The target is a DUF4844 domain-containing protein from Pseudoalteromonas.

Target sequence: MYDPLEDIIDQKLDVSDETVRSLISLSKGDLFSDLPGEIPGEKEMLIEHFQTVIDAIIQGIVANPSKLWVFTIIQTALIEIDGEDTETKEHFGDHIEMIMDVLSIESSDGLLGHYL

Starting nanobody, numbered sequentially along the chain: QVQLVESGGGSVQAGGSLRLSCAASGRNFDRLNMAWFRQAPGKERENVAVIWAVNGNTYYAESVKGRFTISRDNAKNTVYLQMNSLKPEDTAVYYCAAQRRYWDYSTGASNFPYWGQGTQVTVSS

In silico complex, binder last:
Amino acid sequence: MYDPLEDIIDQKLDVSDETVRSLISLSKGDLFSDLPGEIPGEKEMLIEHFQTVIDAIIQGIVANPSKLWVFTIIQTALIEIDGEDTETKEHFGDHIEMIMDVLSIESSDGLLGHYL
Amino acid sequence: QVQLVESGGGSVQAGGSLRLSCAASGRNFDRLNMAWFRQAPGKERENVAVIWAVNGNTYYAESVKGRFTISRDNAKNTVYLQMNSLKPEDTAVYYCAAQRRYWDYSTGASNFPYWGQGTQVTVSS
């Protein structure tokens, strides 16, 4: 079975105290505020999956400053939302991109495109 | 959801210039990879230029390199294609297209889910 993690080109991430503070600030922000949905529970479900990912990254990024490691964690949430509609996935993807911005990761090497 | 509307097409003599504009609506324009494609009669749609959201870098098809310039204005949610030194073989319908940043550096038409209606560019010899 194909695993898109196999295509990730790993890179060492430059993780500073400011990097960790920025991740924490992101995790405490107004998540999924632009979600237009009137679907009960959808926003809370997305927040739960995103919070699981960003909390794990915050806890481990200093010890694991690796793009591959980060995407191993992100993949777990992408699998959970795979059944959602296109708009829901786009909002989730936008928030994952915010994590990538904080970590100076430009590309998911196809991982996000595979699931989203 | 992204909606794209092109403008600026028309007829011009060979050696002339045109500037195409594409107004985008929808959320998070600054997170979109923006592109221009073109399709001449009887030919497949081909990528002309891309401007990447993540770094602002550009890609150009070899046939237009040095003559065409793609640019974006995130404040106006607009992407442009400046076309100089136009040739009859540039005659085509030009399409604005968009994909989410997470499509990475994909340039094929099948990787762009959002398209404008197209604008005709005709270059006379």

All structures and binding effects described here are computed, and however plausible, none has been measured.

Trial 1 makes the substitutions R27W and R31H in the nanobody's CDR1. R27 packs against and hydrogen-bonds to target H91 and forms a salt bridge with D94, while R31 pairs with target E97 and D101. The variant is predicted to bind far more weakly than the starting design, which remains the template, the best design so far. It cannot be placed reliably on the target. Losing charge beside an acidic helix may be costly in this background.

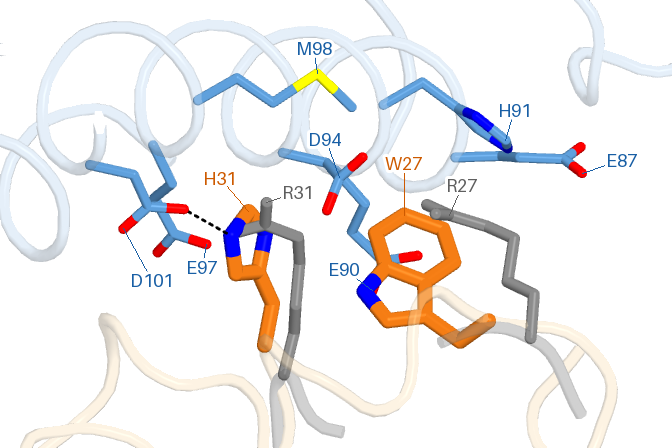
R27W and R31H near target H91, D94, E97 and D101, with old side chains gray, new ones orange and target residues blue. The close-ups each come from a single predicted structure, whose polar contacts are dashed; the text follows the consensus of the predictions, so the two can differ.

Trial 2 introduces W103Y and Y105W in CDR3. W103 has no consistent contact, and Y105 hydrogen-bonds to target E106. The variant comes out ahead in the prediction and becomes the template. Y103 stays out of contact, W105 rests on target S107, and R27 gains a salt bridge to target D34. The larger ring may cover this target loop better, though either substitution could be responsible.

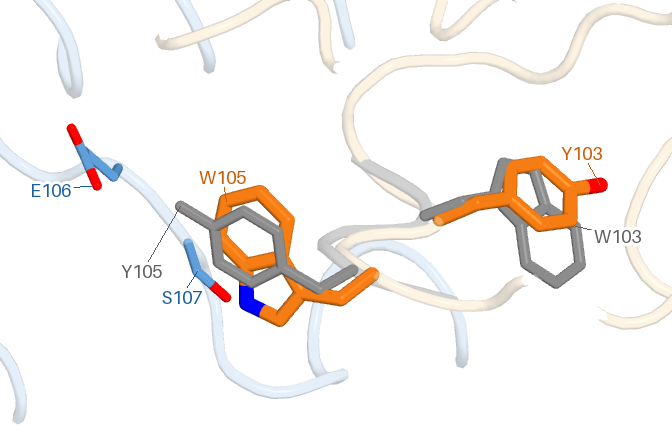
Y105W and W103Y beside target E106 and S107.

Trial 3 combines W52F in CDR2 with W105Y and P113D in CDR3. Of the old residues, only W105 steadily touches the target, at S107. The result is inferior by the score. Y105 merely grazes target E106, and F52 and D113 make no lasting contact. Binder Y102 loses its packing on target G93 and its backbone hydrogen bond to E97, suggesting that CDR3 has shifted.

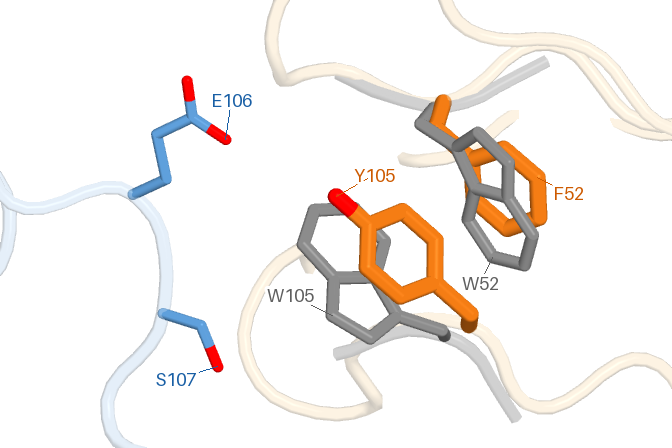
W105Y and W52F with target E106 and S107.

Trial 4 tests R27L and R31H. R27 engages target D34, H91 and D94, and R31 engages D94, E97 and D101. This design falls far behind in the prediction. H31 still packs against the helix and hydrogen-bonds to target E97 and D101, but L27 only brushes E90 and H91. Binder N28 loses its bond to target D94, and Y102 its contacts with G93 and E97. Leucine may offer too little contact to make up for the lost charge.

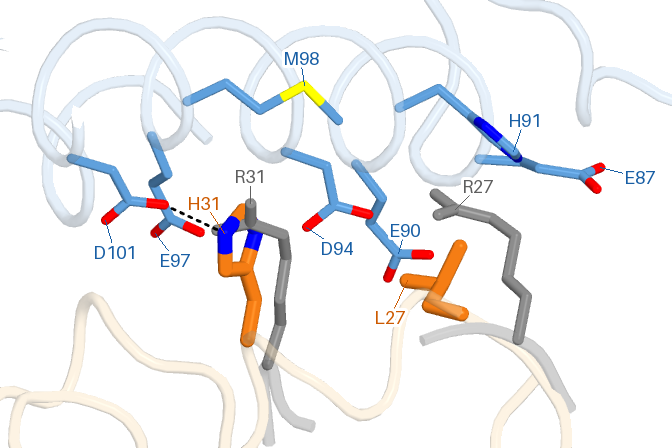
R31H and R27L near target E90, H91, D94, E97 and D101.

Trial 5 brings together N55H in CDR2, D104H and Y114K. N55 lightly touches target E106, D104 hydrogen-bonds to target S107 and the G110 backbone, and Y114 bonds to target E90. Predicted binding is much weaker, and no dependable pose emerges. A small hydrogen-bond acceptor at 104 may suit the target loop better than a ring, but the three effects cannot be separated.

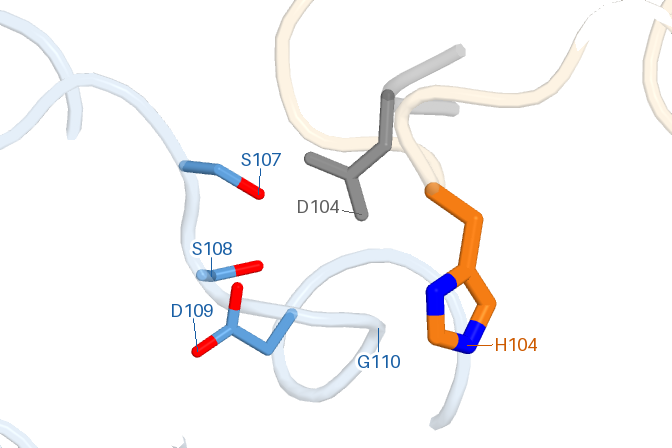
D104H beside target S107, S108, D109 and G110.

In trial 6 the substitutions are N28D and, in CDR3, R100L. N28 hydrogen-bonds to target D94, while R100 forms a salt bridge with that residue and lies against E90. By the score, the variant is greatly inferior. Its placement is uncertain, plausibly because it adds a negative charge and removes a positive one beside the same aspartate.

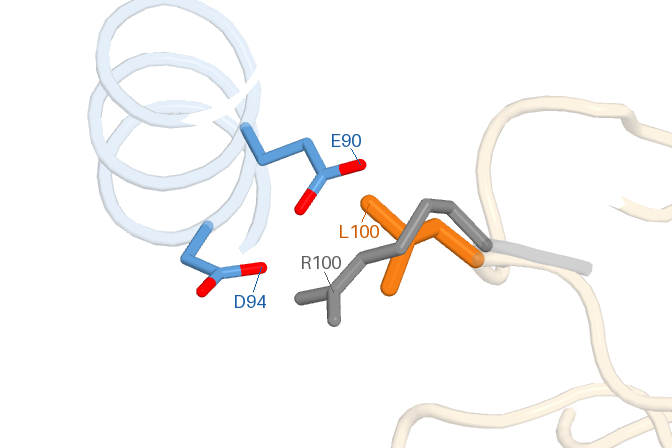
R100L with target E90 and D94.

Trial 7 pairs N28D with V54I in CDR2, replacing the asparagine bonded to target D94 and the valine packed on target E106. The design comes out behind in the prediction. I54 keeps the packing, but D28 sits close to target D34 and D94, where repulsion is likely. The contacts of binder R27, R101 and W105 with target D34, I105 and S107, respectively, also disappear.

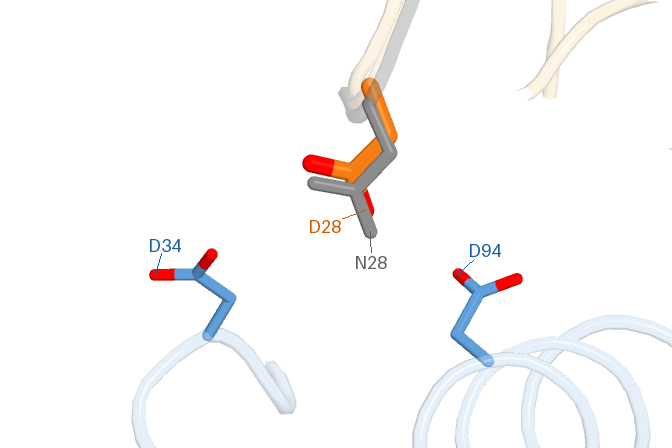
N28D near target D34 and D94.

Trial 8 applies R31H and R100T. Between them, these arginines form salt bridges with target D94, E97 and D101. The variant is predicted to bind much more weakly and has no trustworthy pose. Threonine is short and neutral and histidine mostly uncharged, so attraction to the acidic helix probably drops.

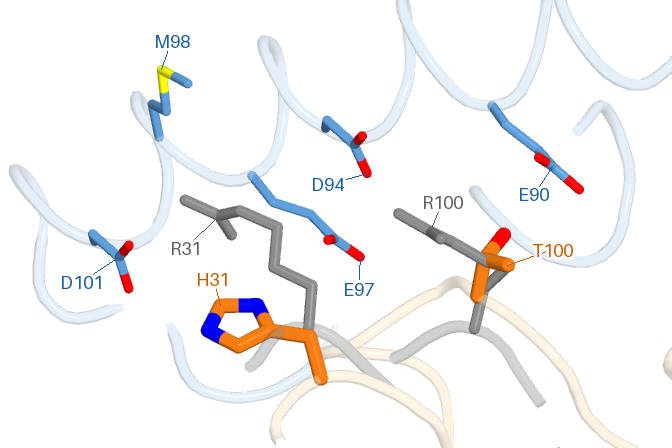
R31H and R100T with target E90, D94, E97 and D101.

Trial 9 makes N28S, R31W and R100I, changing three residues that all contact target D94. It ends up far behind in the prediction, with its position on the target unresolved. Bulky, largely nonpolar side chains are probably poor partners for the carboxylates that the arginines meet.

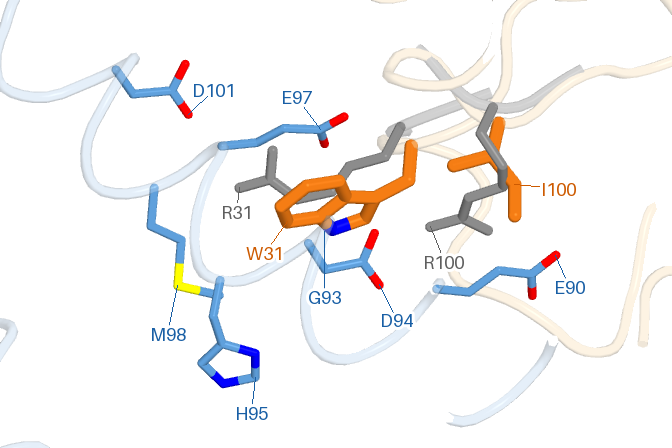
R31W and R100I, laid onto the template's pose, near target E90, D94, E97 and D101.

Trial 10 tries R27K with R101Y in CDR3. R27 reaches target D34, H91 and D94. Binder R101 packs on target E97, pairs with D101 and hydrogen-bonds to the I105 backbone. The variant is far inferior by the score, and the model cannot settle on a pose. Lysine preserves the charge at 27 whereas tyrosine removes it at 101, making R101Y the likelier, though unproven, cause.

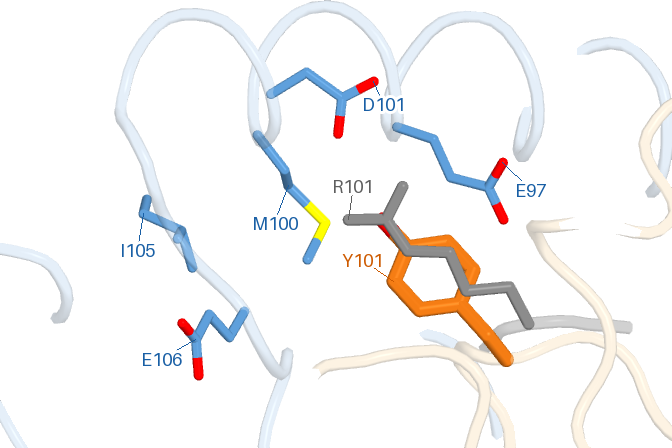
R101Y beside target E97, D101 and I105.

Trial 11 introduces R27P, Y102G and D104N. R27 contacts target D34, H91 and D94; Y102 packs on target G93, L112 and L116; and D104 bonds to target S107 and G110. Much weaker binding is predicted, without a credible pose. Glycine removes the ring from a hydrophobic patch and proline may distort CDR1, so little can be concluded about the milder D104N.

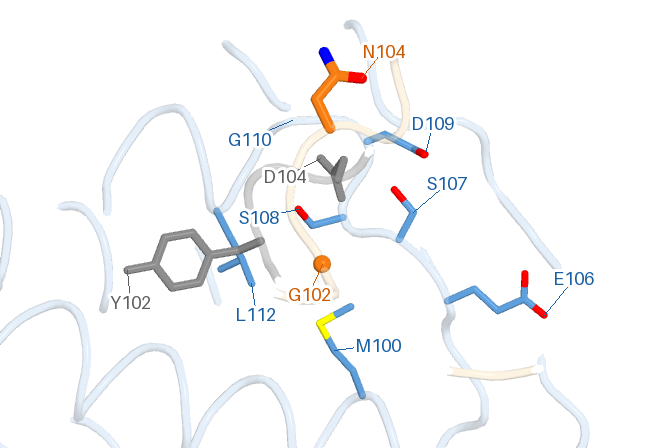
Y102G and D104N near target S107, G110 and L112.

Trial 12 makes R31Q and R100K, at the arginines that span target E90, D94, E97 and D101. The prediction puts it well behind the template and leaves its docking uncertain. Glutamine gives up a charge, and lysine may not reproduce arginine's reach and hydrogen-bond geometry.

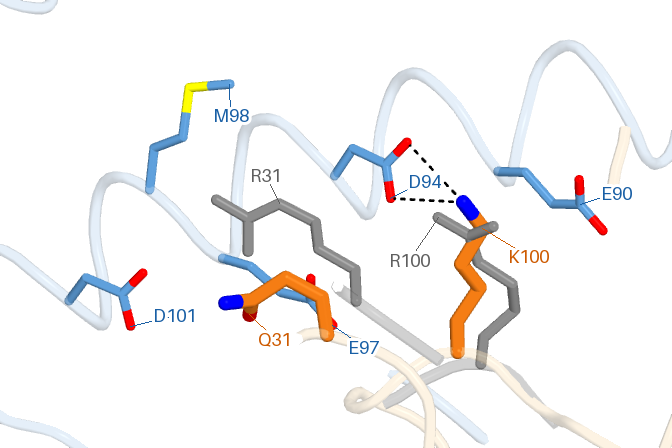
R100K and R31Q with target E90, D94, E97 and D101.

Trial 13 uses N28S and V54A. N28 hydrogen-bonds to target D94, and V54 lies against target E106. The variant is superior by the score and becomes the template. S28 hardly reaches D94, but A54 still packs on E106 and binder N55 now does too. A smaller residue at 54 may let CDR2 settle closer, although the substitutions are not tested separately.

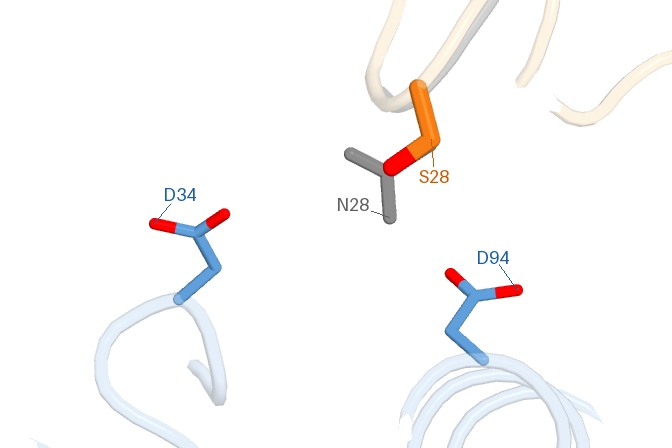
N28S near target D34 and D94.

Trial 14 tests S28P and A54P, where the serine grazes target D94 and the alanine packs on target E106. This variant is predicted to bind far more weakly. The prolines only skim target D34 and E106, and new bonds from R27 and R100 to target E90 do not compensate. Proline's rigid backbone may suit one or both loops poorly.

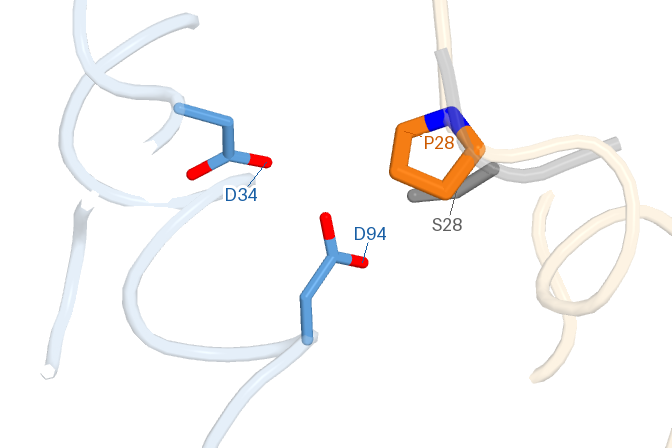
S28P near target D34 and D94.

Trial 15 makes S28N, A54V and W105Y. S28 is in slight contact with target D94, A54 packs on target E106, and W105 covers E106 and S107. The design comes out behind in the prediction. N28 and Y105 regain their original hydrogen bonds and D104 adds contacts with target S107 and S108, but N55 lets go of E106 and R31 no longer packs on D94. Close packing around E106 may matter more than the restored bonds.

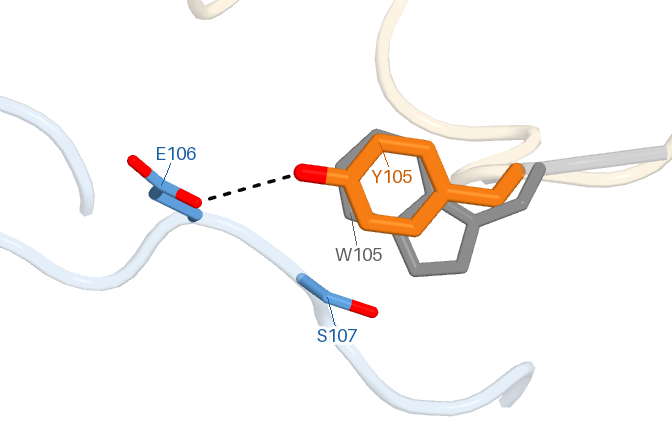
W105Y beside target E106 and S107.

Trial 16 combines R27W, S28N and R31H. R27 contacts target H91 and D94, S28 grazes D94, and R31 contacts D94, E97 and D101. The variant is predicted to bind more tightly and becomes the template. W27 lies across target E90, H91 and D94, and N28 bonds to D94. H31 hydrogen-bonds to D94 and D101 while packing on E97 and M98.

CDR3 also readjusts: R101 bonds to the target E97 backbone, and Y102 bonds to E90 and packs on G113, while R100, D104 and W105 lose their contacts with target D94, G110 and S107, respectively. A closer fit may outweigh the lost charges. The same CDR1 fares far worse in trial 1, so its value appears to depend on one or more of A54, Y103 and W105, for reasons the contacts do not reveal.

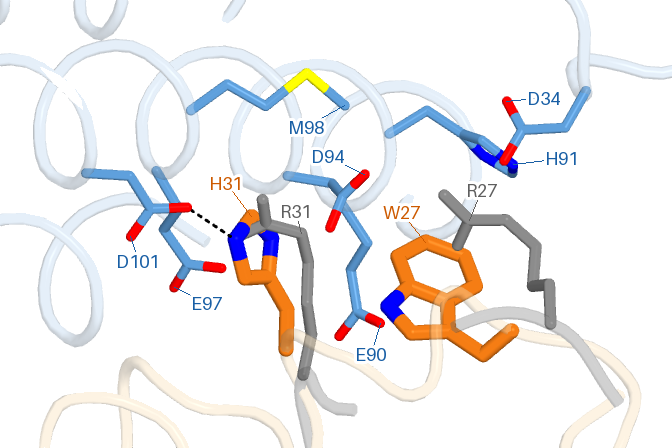
R31H and R27W with target E90, H91, D94, E97, M98 and D101.

Trial 17 applies W27R, H31R and W52F. W27 and H31 lie along the target helix from E90 to D101, and W52 has no stable contact. The result is inferior by the score. The arginines recover their salt bridges, but R101 and Y102 lose the contacts gained in trial 16. This supports fit over added charge, though F52, still out of contact, could contribute.

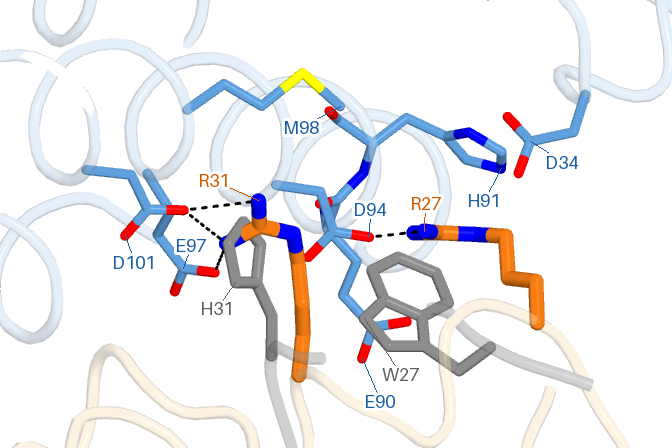
H31R and W27R with target E90, H91, D94, E97, M98 and D101.

Trial 18 makes Y102F and W105D. Y102 bonds to target E90 and E97 and packs on L112, G113 and L116, while W105 rests on target E106. The variant comes out far behind in the prediction. F102 keeps the leucine and E97 contacts but loses G113 and, lacking a hydroxyl, the bond to E90. D105 makes no steady contact and may be repelled by E106.

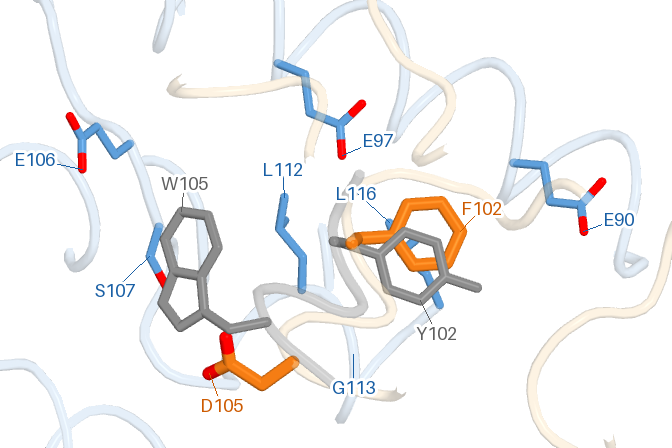
Y102F and W105D near target E90, E106, L112, G113 and L116.

The best design overall comes from trial 16 and carries R27W, R31H, V54A, W103Y and Y105W. It is far superior to the start by the score, and its interface is modelled with confidence.

Final sequence: QVQLVESGGGSVQAGGSLRLSCAASGWNFDHLNMAWFRQAPGKERENVAVIWAANGNTYYAESVKGRFTISRDNAKNTVYLQMNSLKPEDTAVYYCAAQRRYYDWSTGASNFPYWGQGTQVTVSS

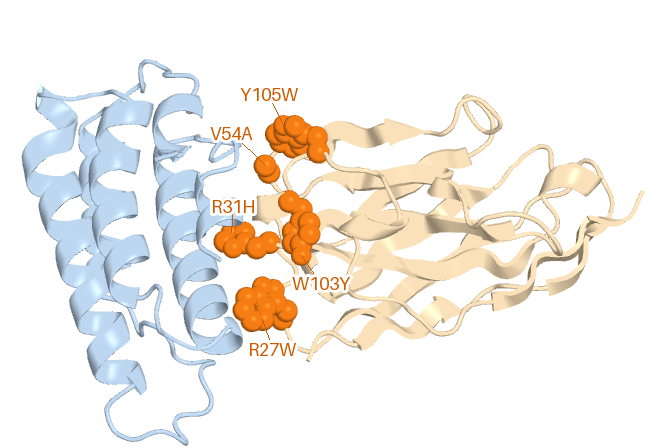
The final complex, with the target pale blue, the binder pale orange and side chains that differ from the start as orange spheres.

The predictions favor a binder that meets the target's acidic helix, E90 to D101, with both charge and close packing. In CDR3, that means arginines at 100 and 101 for target E90 and D101, and tyrosine at 102 to cover L112, G113 and L116 while bonding to E90. In CDR1, W27 supplies a broad ring and N28 and H31 supply hydrogen bonds, a combination favored only with the other retained substitutions present. Along the target loop at E106 and S107, the preferred binder residues are a small A54, polar N55 and D104, and a large aromatic W105.

The predictions argue against acidic residues at 28 or 105, prolines in the contacting loops, and replacing R100, R101 or Y102. Every trial changes several residues, so these preferences are firmer as combinations than as single substitutions.